The starting design was a 75-residue minibinder modelled against a nuclease from Acidobacteriota.

Target sequence: MLKEKKKKRGNRKNSGTTKEPSERAAAGLQKNSLAKQIEEITADLYYISETDALISPFVGHQAQTVSRETILEQTESAFDSPVEERNFTEFFARLIEIQDWFGDEERKTAEKYLLLKKLLEKNLRDLKVYKIGKVQIDIYIVGLDAENRLMGIKTKAVET

Starting binder sequence: EELSDEEEEELMRLLAYMMENPASARIVFRAKRFFVQIYKKNPGNELLKEYYPILAELFREYMRRRRARRAARAQ

Every structure and binding outcome described here was computed, not measured.

The binder sat with its second and third helices against a site made mostly of loops. From helix 2, Ala25, Phe29 and Arg33 met target Glu50. From helix 3, Ala56, Phe59 and Arg60 gathered around target Trp101, and Met63 lay against target Ile48. Further along, Arg66 and Arg70 formed salt bridges with target Asp52, and Arg67 with target Glu106.

## Candidate 1

The first replacement, p.Phe59His, changed a helix 3 ring that rested against target Trp101. It produced a predicted loss in binding. The histidine held no lasting contact, probably because its smaller, polar ring was a poorer partner for the indole.

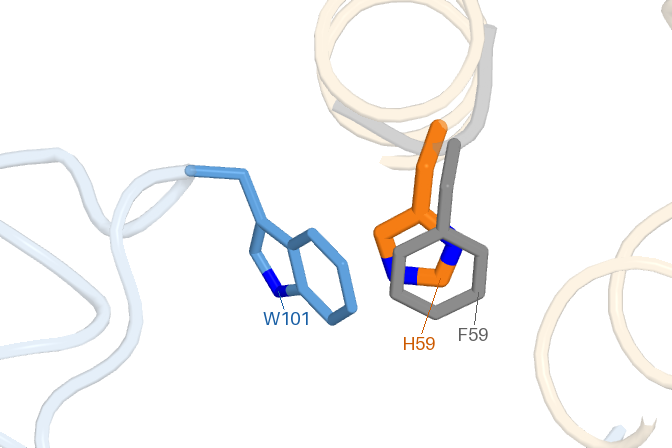
The p.Phe59His replacement beside target Trp101, with the old side chain gray, the new one orange and target residues blue. In every panel, a dashed line is a polar contact in that particular model; only those that persist from model to model count as bonds in the text.

## Candidate 2

Next, p.Phe59Asp+p.Arg70Phe altered the same ring and the arginine that lay against target Tyr46 and paired with Asp52. The prediction placed it far below the starting design. No reliable binding mode emerged. Either a charge beside the indole or the missing salt bridge could have been responsible.

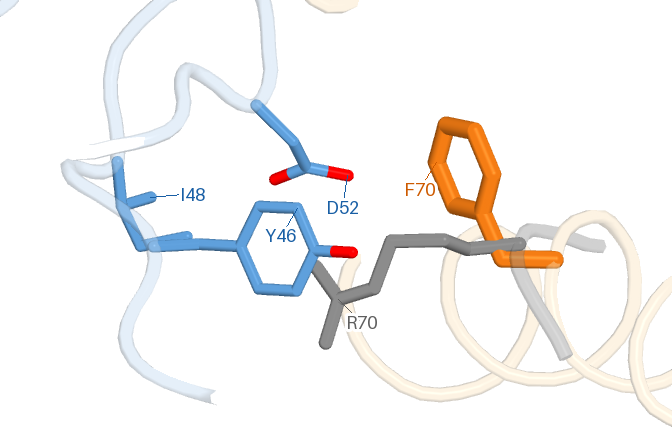
The p.Arg70Phe replacement near target Tyr46, Ile48 and Asp52, with the variant laid onto the earlier pose.

## Candidate 3

In helix 2, p.Arg26Lys changed a residue that only grazed target Glu50 and Thr160. The binder was expected to bind about as well as before. Lysine kept the charge and the same glancing contacts, and was not carried forward.

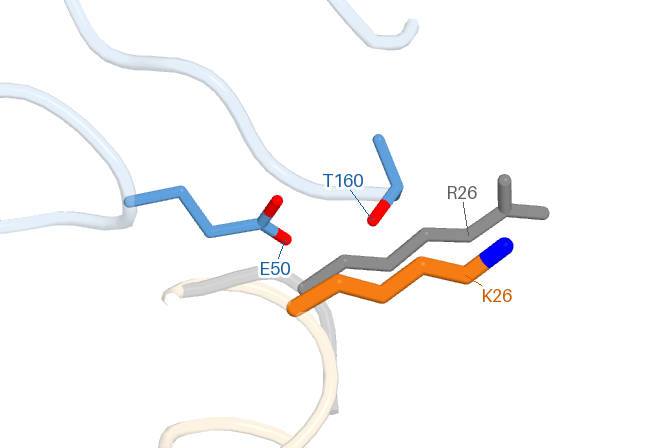
The p.Arg26Lys replacement near target Glu50 and Thr160.

## Candidate 4

The replacement p.Lys32Met affected a helix 2 lysine with no stable target contact. The predicted outcome was a gain of affinity, making this the best design so far. Met32 settled against target Trp101 and the pose shifted. Binder Phe59 and Met63 reached target Glu106, while Phe29 left target Ser49 and Glu50, and Arg33 lost its salt bridge. A flexible, uncharged side chain against the indole apparently outweighed those losses.

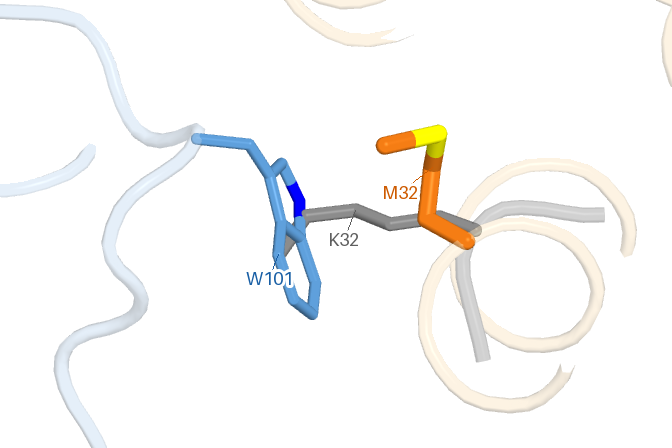
The p.Lys32Met replacement beside target Trp101, with the old binder laid onto the new pose.

## Candidate 5

In p.Met32Ile+p.Val36Ser, both outgoing helix 2 residues touched target Trp101. The pair produced a large predicted loss in binding. Both new residues still reached the indole, and binder Tyr52 gained contacts with target Asp100, so the contacts did not explain the drop. Branched isoleucine or polar serine may have fitted less well.

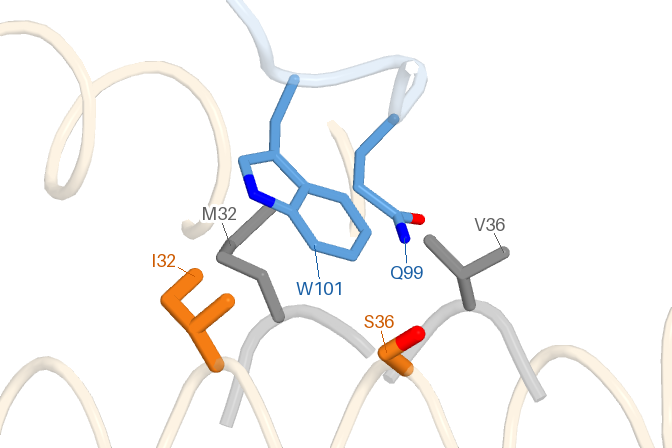
The p.Met32Ile+p.Val36Ser replacements near target Gln99 and Trp101.

## Candidate 6

On helix 3, p.Tyr52Lys changed a ring that brushed target Asp100 and Trp101. Modelling put it below the best design so far. Lys52 formed a salt bridge with target Asp100, binder Lys40 formed another with target Glu97, and binder Phe35 met the indole. Exposed salt bridges often contribute little, and these perhaps did not make up for the lost ring.

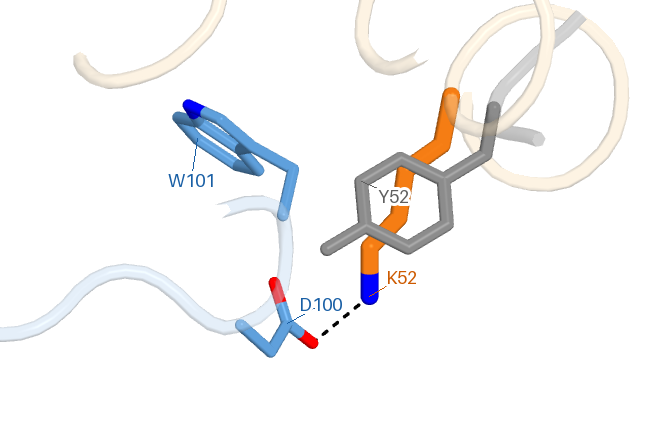
The p.Tyr52Lys replacement near target Asp100 and Trp101.

## Candidate 7

The pair p.Arg26Thr+p.Arg66Lys changed one arginine that skimmed target Glu50 and another that bonded to the target's Ser49 backbone and Asp52 side chain. Predicted binding was much weaker, and the binder could not be placed with confidence. Arg66 had more to lose, though the pair could not assign the cause.

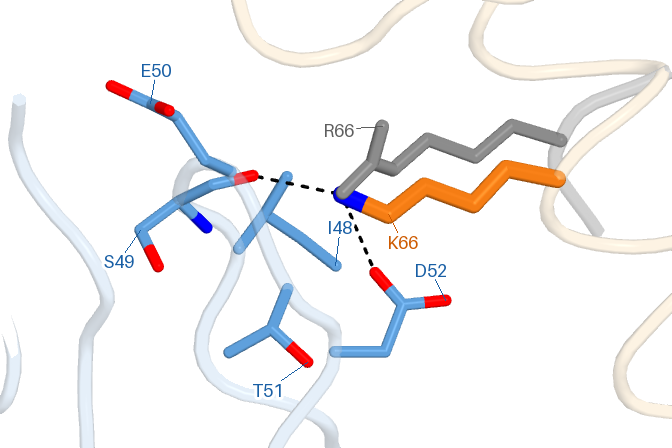
The p.Arg66Lys replacement beside the target stretch from Ile48 to Asp52.

## Candidate 8

In p.Phe29Leu+p.Ala56Leu, the helix 2 phenylalanine had no persistent contact, while the helix 3 alanine touched target Trp101. The computed result was a large loss of affinity. Both leucines met the indole and binder Lys40 paired with target Asp100, but binder Met63 left target Glu106. Extra bulk at position 56 may have crowded the tryptophan.

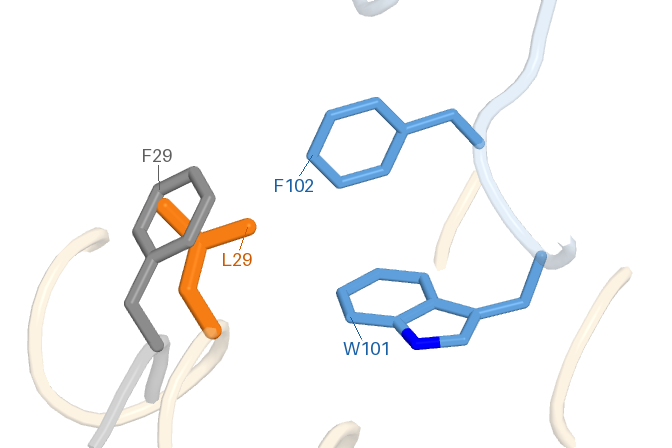
The p.Phe29Leu replacement near target Trp101 and Phe102.

## Candidate 9

The pair p.Asn21Pro+p.Arg60Gly changed a loop residue with no regular contact and a helix 3 arginine hydrogen-bonded to the backbone of target Trp101. It produced a predicted loss in binding. Neither new residue engaged the target. Glycine gave up that bond and may also have loosened the helix, though the proline's share was unknown.

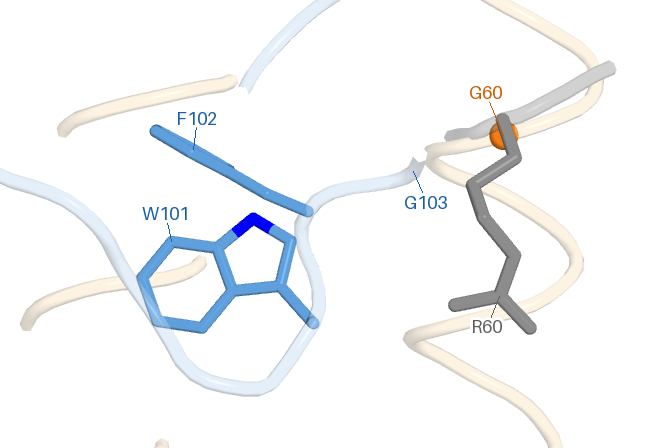
The p.Arg60Gly replacement near target Trp101, Phe102 and Gly103.

## Candidate 10

In p.Arg26Lys+p.Arg33Phe, Arg26 grazed target Glu50, while Arg33, also in helix 2, lay against the like-charged target Arg94. The prediction placed the pair above the best design so far, and both were carried forward. Phe33 lay against target Gln99 and Trp101. Lys26 bonded through its backbone to target Glu50 and also to the backbone of target Thr160. Trading repulsion for aromatic packing was a plausible reason, but lysine's earlier neutral result came from another pose, so neither replacement could claim the gain alone.

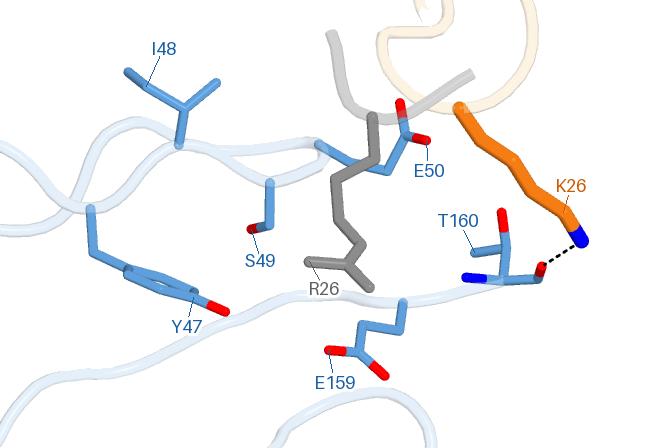
The p.Arg26Lys replacement near target Tyr47 to Glu50, Glu159 and Thr160.

## Candidate 11

The replacement p.Met32Lys restored the original residue where methionine touched target Trp101. The binder was expected to bind far less tightly. Lysine hardly reached the indole, binder Phe29 returned to target Ser49 and Glu50, and binder residues 24 to 26 lost their hydrogen bonds to that glutamate. Met32 thus seemed to support the whole pose.

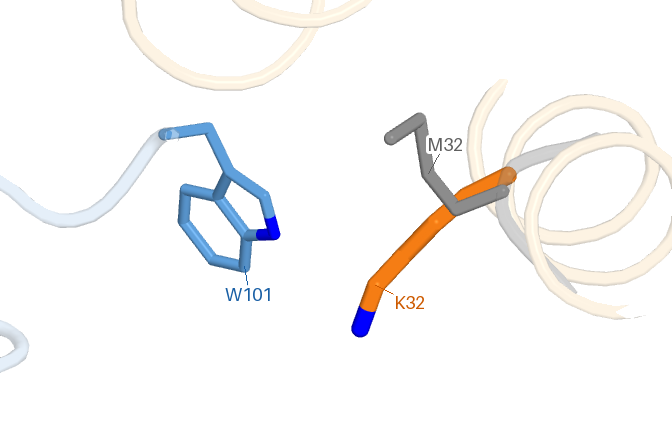
The p.Met32Lys replacement beside target Trp101, with the old binder laid onto the new pose.

## Candidate 12

In p.Arg60Gly+p.Arg73Gln, Arg60 bonded to the target's Trp101 backbone and lay along Phe102 and Gly103, while Arg73, further along helix 3, had no fixed partner. The predicted outcome was a large loss of affinity, with no dependable pose. Both pairs containing Gly60 had fared poorly, which implicated that position without isolating it.

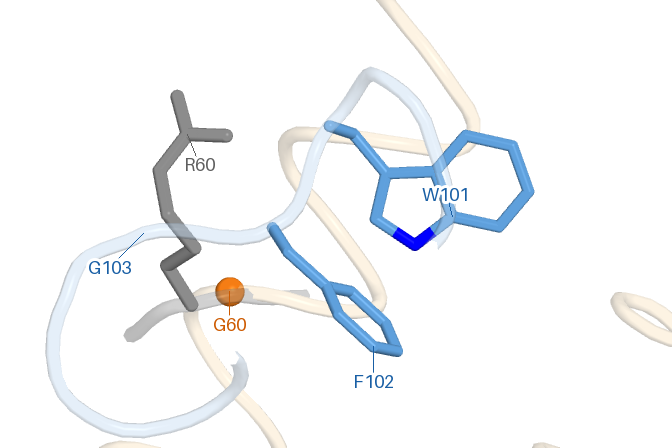
The p.Arg60Gly replacement near target Trp101, Phe102 and Gly103.

## Candidate 13

The replacement p.Phe59Leu changed a ring that by now touched target Trp101, Phe102 and Glu106. It produced a large predicted loss in binding. Leucine kept only the tryptophan, which binder Met63 also reached, and the hydrogen bonds from binder residues 24 to 26 to target Glu50 vanished. Together with the histidine result, this suggested a need for a broad, nonpolar ring.

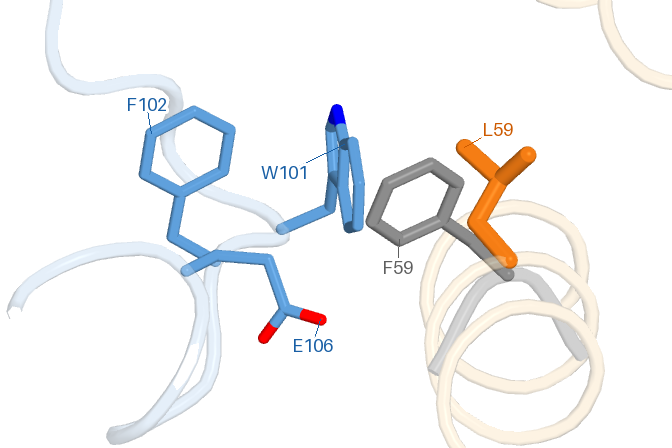
The p.Phe59Leu replacement near target Trp101, Phe102 and Glu106.

## Candidate 14

At the start of helix 2, p.Ala25Pro changed a residue that touched target Glu50 and bonded to it through the backbone. Modelling put it level with the best design so far, and it was not kept. Proline spread across target Ile48, Ser49 and Glu50, and binder Arg66 gained a bond to the Glu50 backbone. However, proline has no amide hydrogen to donate, binder Lys26 lost its bonds, and binder Arg60 left target Phe102. The changes seemed to cancel.

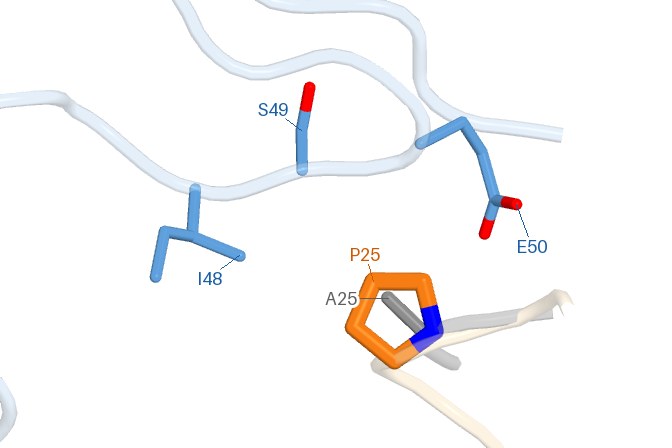
The p.Ala25Pro replacement beside target Ile48, Ser49 and Glu50.

## Candidate 15

In the loop before helix 2, p.Ala23Leu changed a residue in marginal contact with target Glu50. Predicted binding was far weaker. Leucine found no partner, while binder Ser24, Phe33 and Arg60 lost contacts with target Glu50, Trp101 and Phe102, respectively. The cause was unclear, though the loop may have been disturbed.

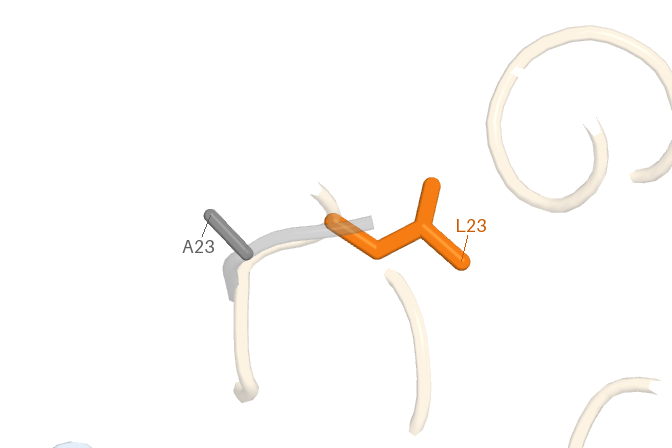
The p.Ala23Leu replacement, with no target residue close enough to be drawn.

## Candidate 16

The pair p.Ala25Gly+p.Lys26Glu changed residues whose backbones bonded to target Glu50, the lysine also reaching target Thr160. The computed outcome was a large loss of affinity. Gly25 made a backbone bond with target Ser49, and Glu26 touched that serine but sat near target Glu159. Binder Ser24 lost its hold on Glu50, although binder Phe29 reached target Phe102. Charge repulsion and glycine's flexibility were both plausible causes.

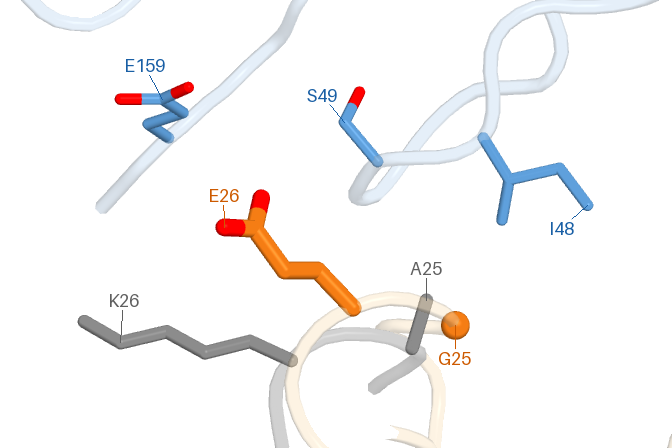
The p.Ala25Gly+p.Lys26Glu replacements near target Ile48, Ser49 and Glu159, with the old binder laid onto the new pose.

## Candidate 17

The replacement p.Met32Ala shortened the side chain lying against target Trp101. It produced a large predicted loss in binding. Alanine still touched the indole, but binder Phe33 and Tyr52 no longer did, and binder Phe59 left target Glu106. Methionine's length probably helped seat the neighbouring rings.

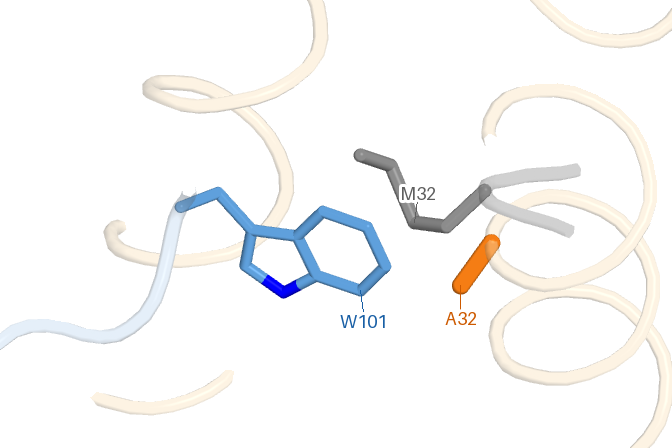
The p.Met32Ala replacement beside target Trp101.

## Candidate 18

On its own, p.Arg66Lys changed the arginine that bonded to the target backbone at Ser49 and Thr51 and paired with Asp52. The prediction placed it far below the best design so far, without a credible pose. Since the charge was preserved, the loop probably needed the guanidinium group, which can donate hydrogen bonds in several directions.

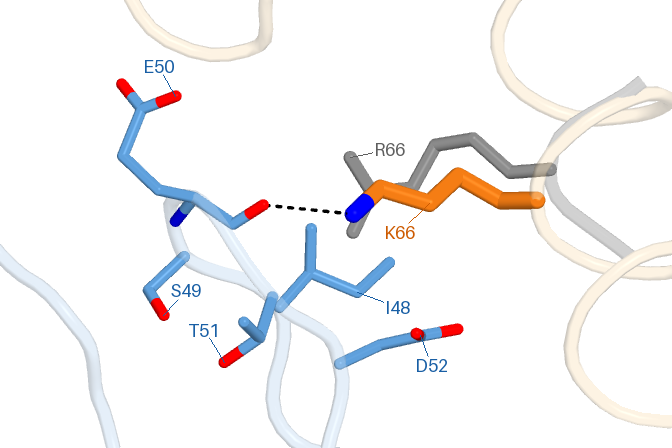
The p.Arg66Lys replacement beside the target stretch from Ile48 to Asp52.

## Candidate 19

The replacement p.Ala25Ile enlarged the alanine that touched and bonded to target Glu50. The binder was expected to bind more tightly, and the replacement was kept. Isoleucine covered target Ile48, Ser49 and Glu50 as proline had, but retained the backbone hydrogen bond, which likely made the difference. Binder Phe29 also reached target Phe102, and binder Arg66 bonded to the Glu50 backbone.

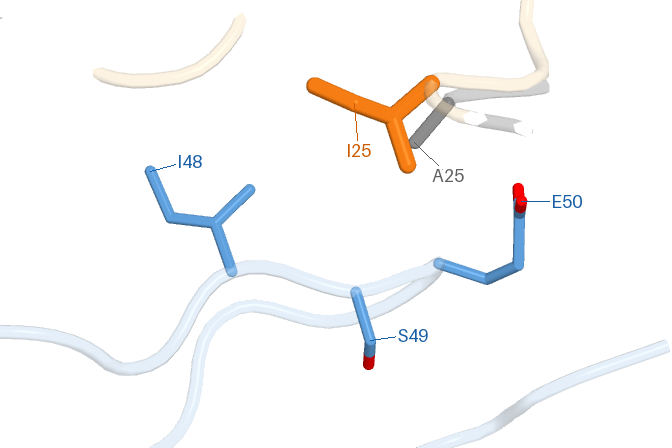
The p.Ala25Ile replacement beside target Ile48, Ser49 and Glu50.

## The final design and what the target wants

The best design overall carried p.Ala25Ile+p.Arg26Lys+p.Lys32Met+p.Arg33Phe. Its predicted binding was far better than the start's, and its interface was modelled with confidence.

Final binder sequence: EELSDEEEEELMRLLAYMMENPASIKIVFRAMFFFVQIYKKNPGNELLKEYYPILAELFREYMRRRRARRAARAQ

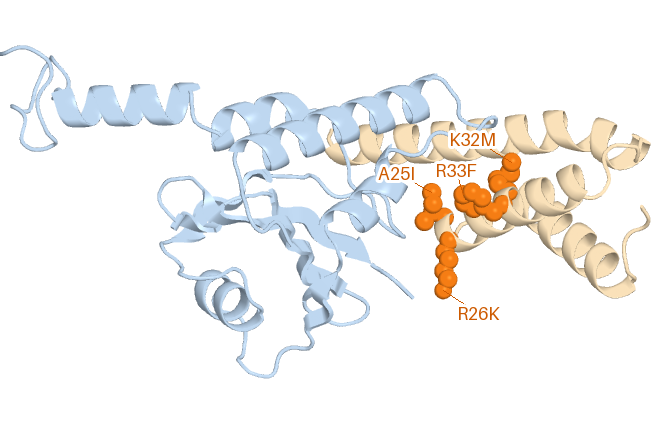
The final complex, with the target pale blue, the binder pale orange and side chains that differ from the start as orange spheres.

The predictions favored a nonpolar cradle for target Trp101, built from binder Phe29, Met32, Phe33, Tyr52, Ala56 and Phe59. The clearest preferences were a long, uncharged side chain at position 32 and phenylalanine at 59. Binder Arg60 appeared to secure the backbone of the same target loop.

At the acidic target loop from Ile48 to Asp52, they favored arginine specifically at binder position 66, and a larger hydrophobic residue with a free backbone amide at 25. Binder Ser24 and Lys26 added hydrogen bonds to target Glu50, while Arg67 and Arg70 supplied salt bridges to target Glu106 and Asp52.

The predictions disfavored shrinking or charging the side chains around the tryptophan, even in exchange for a salt bridge, and placing leucine at binder position 23. On the weaker evidence of paired replacements, they also argued against glycine at 60, extra bulk at 56 and an acidic residue at 26.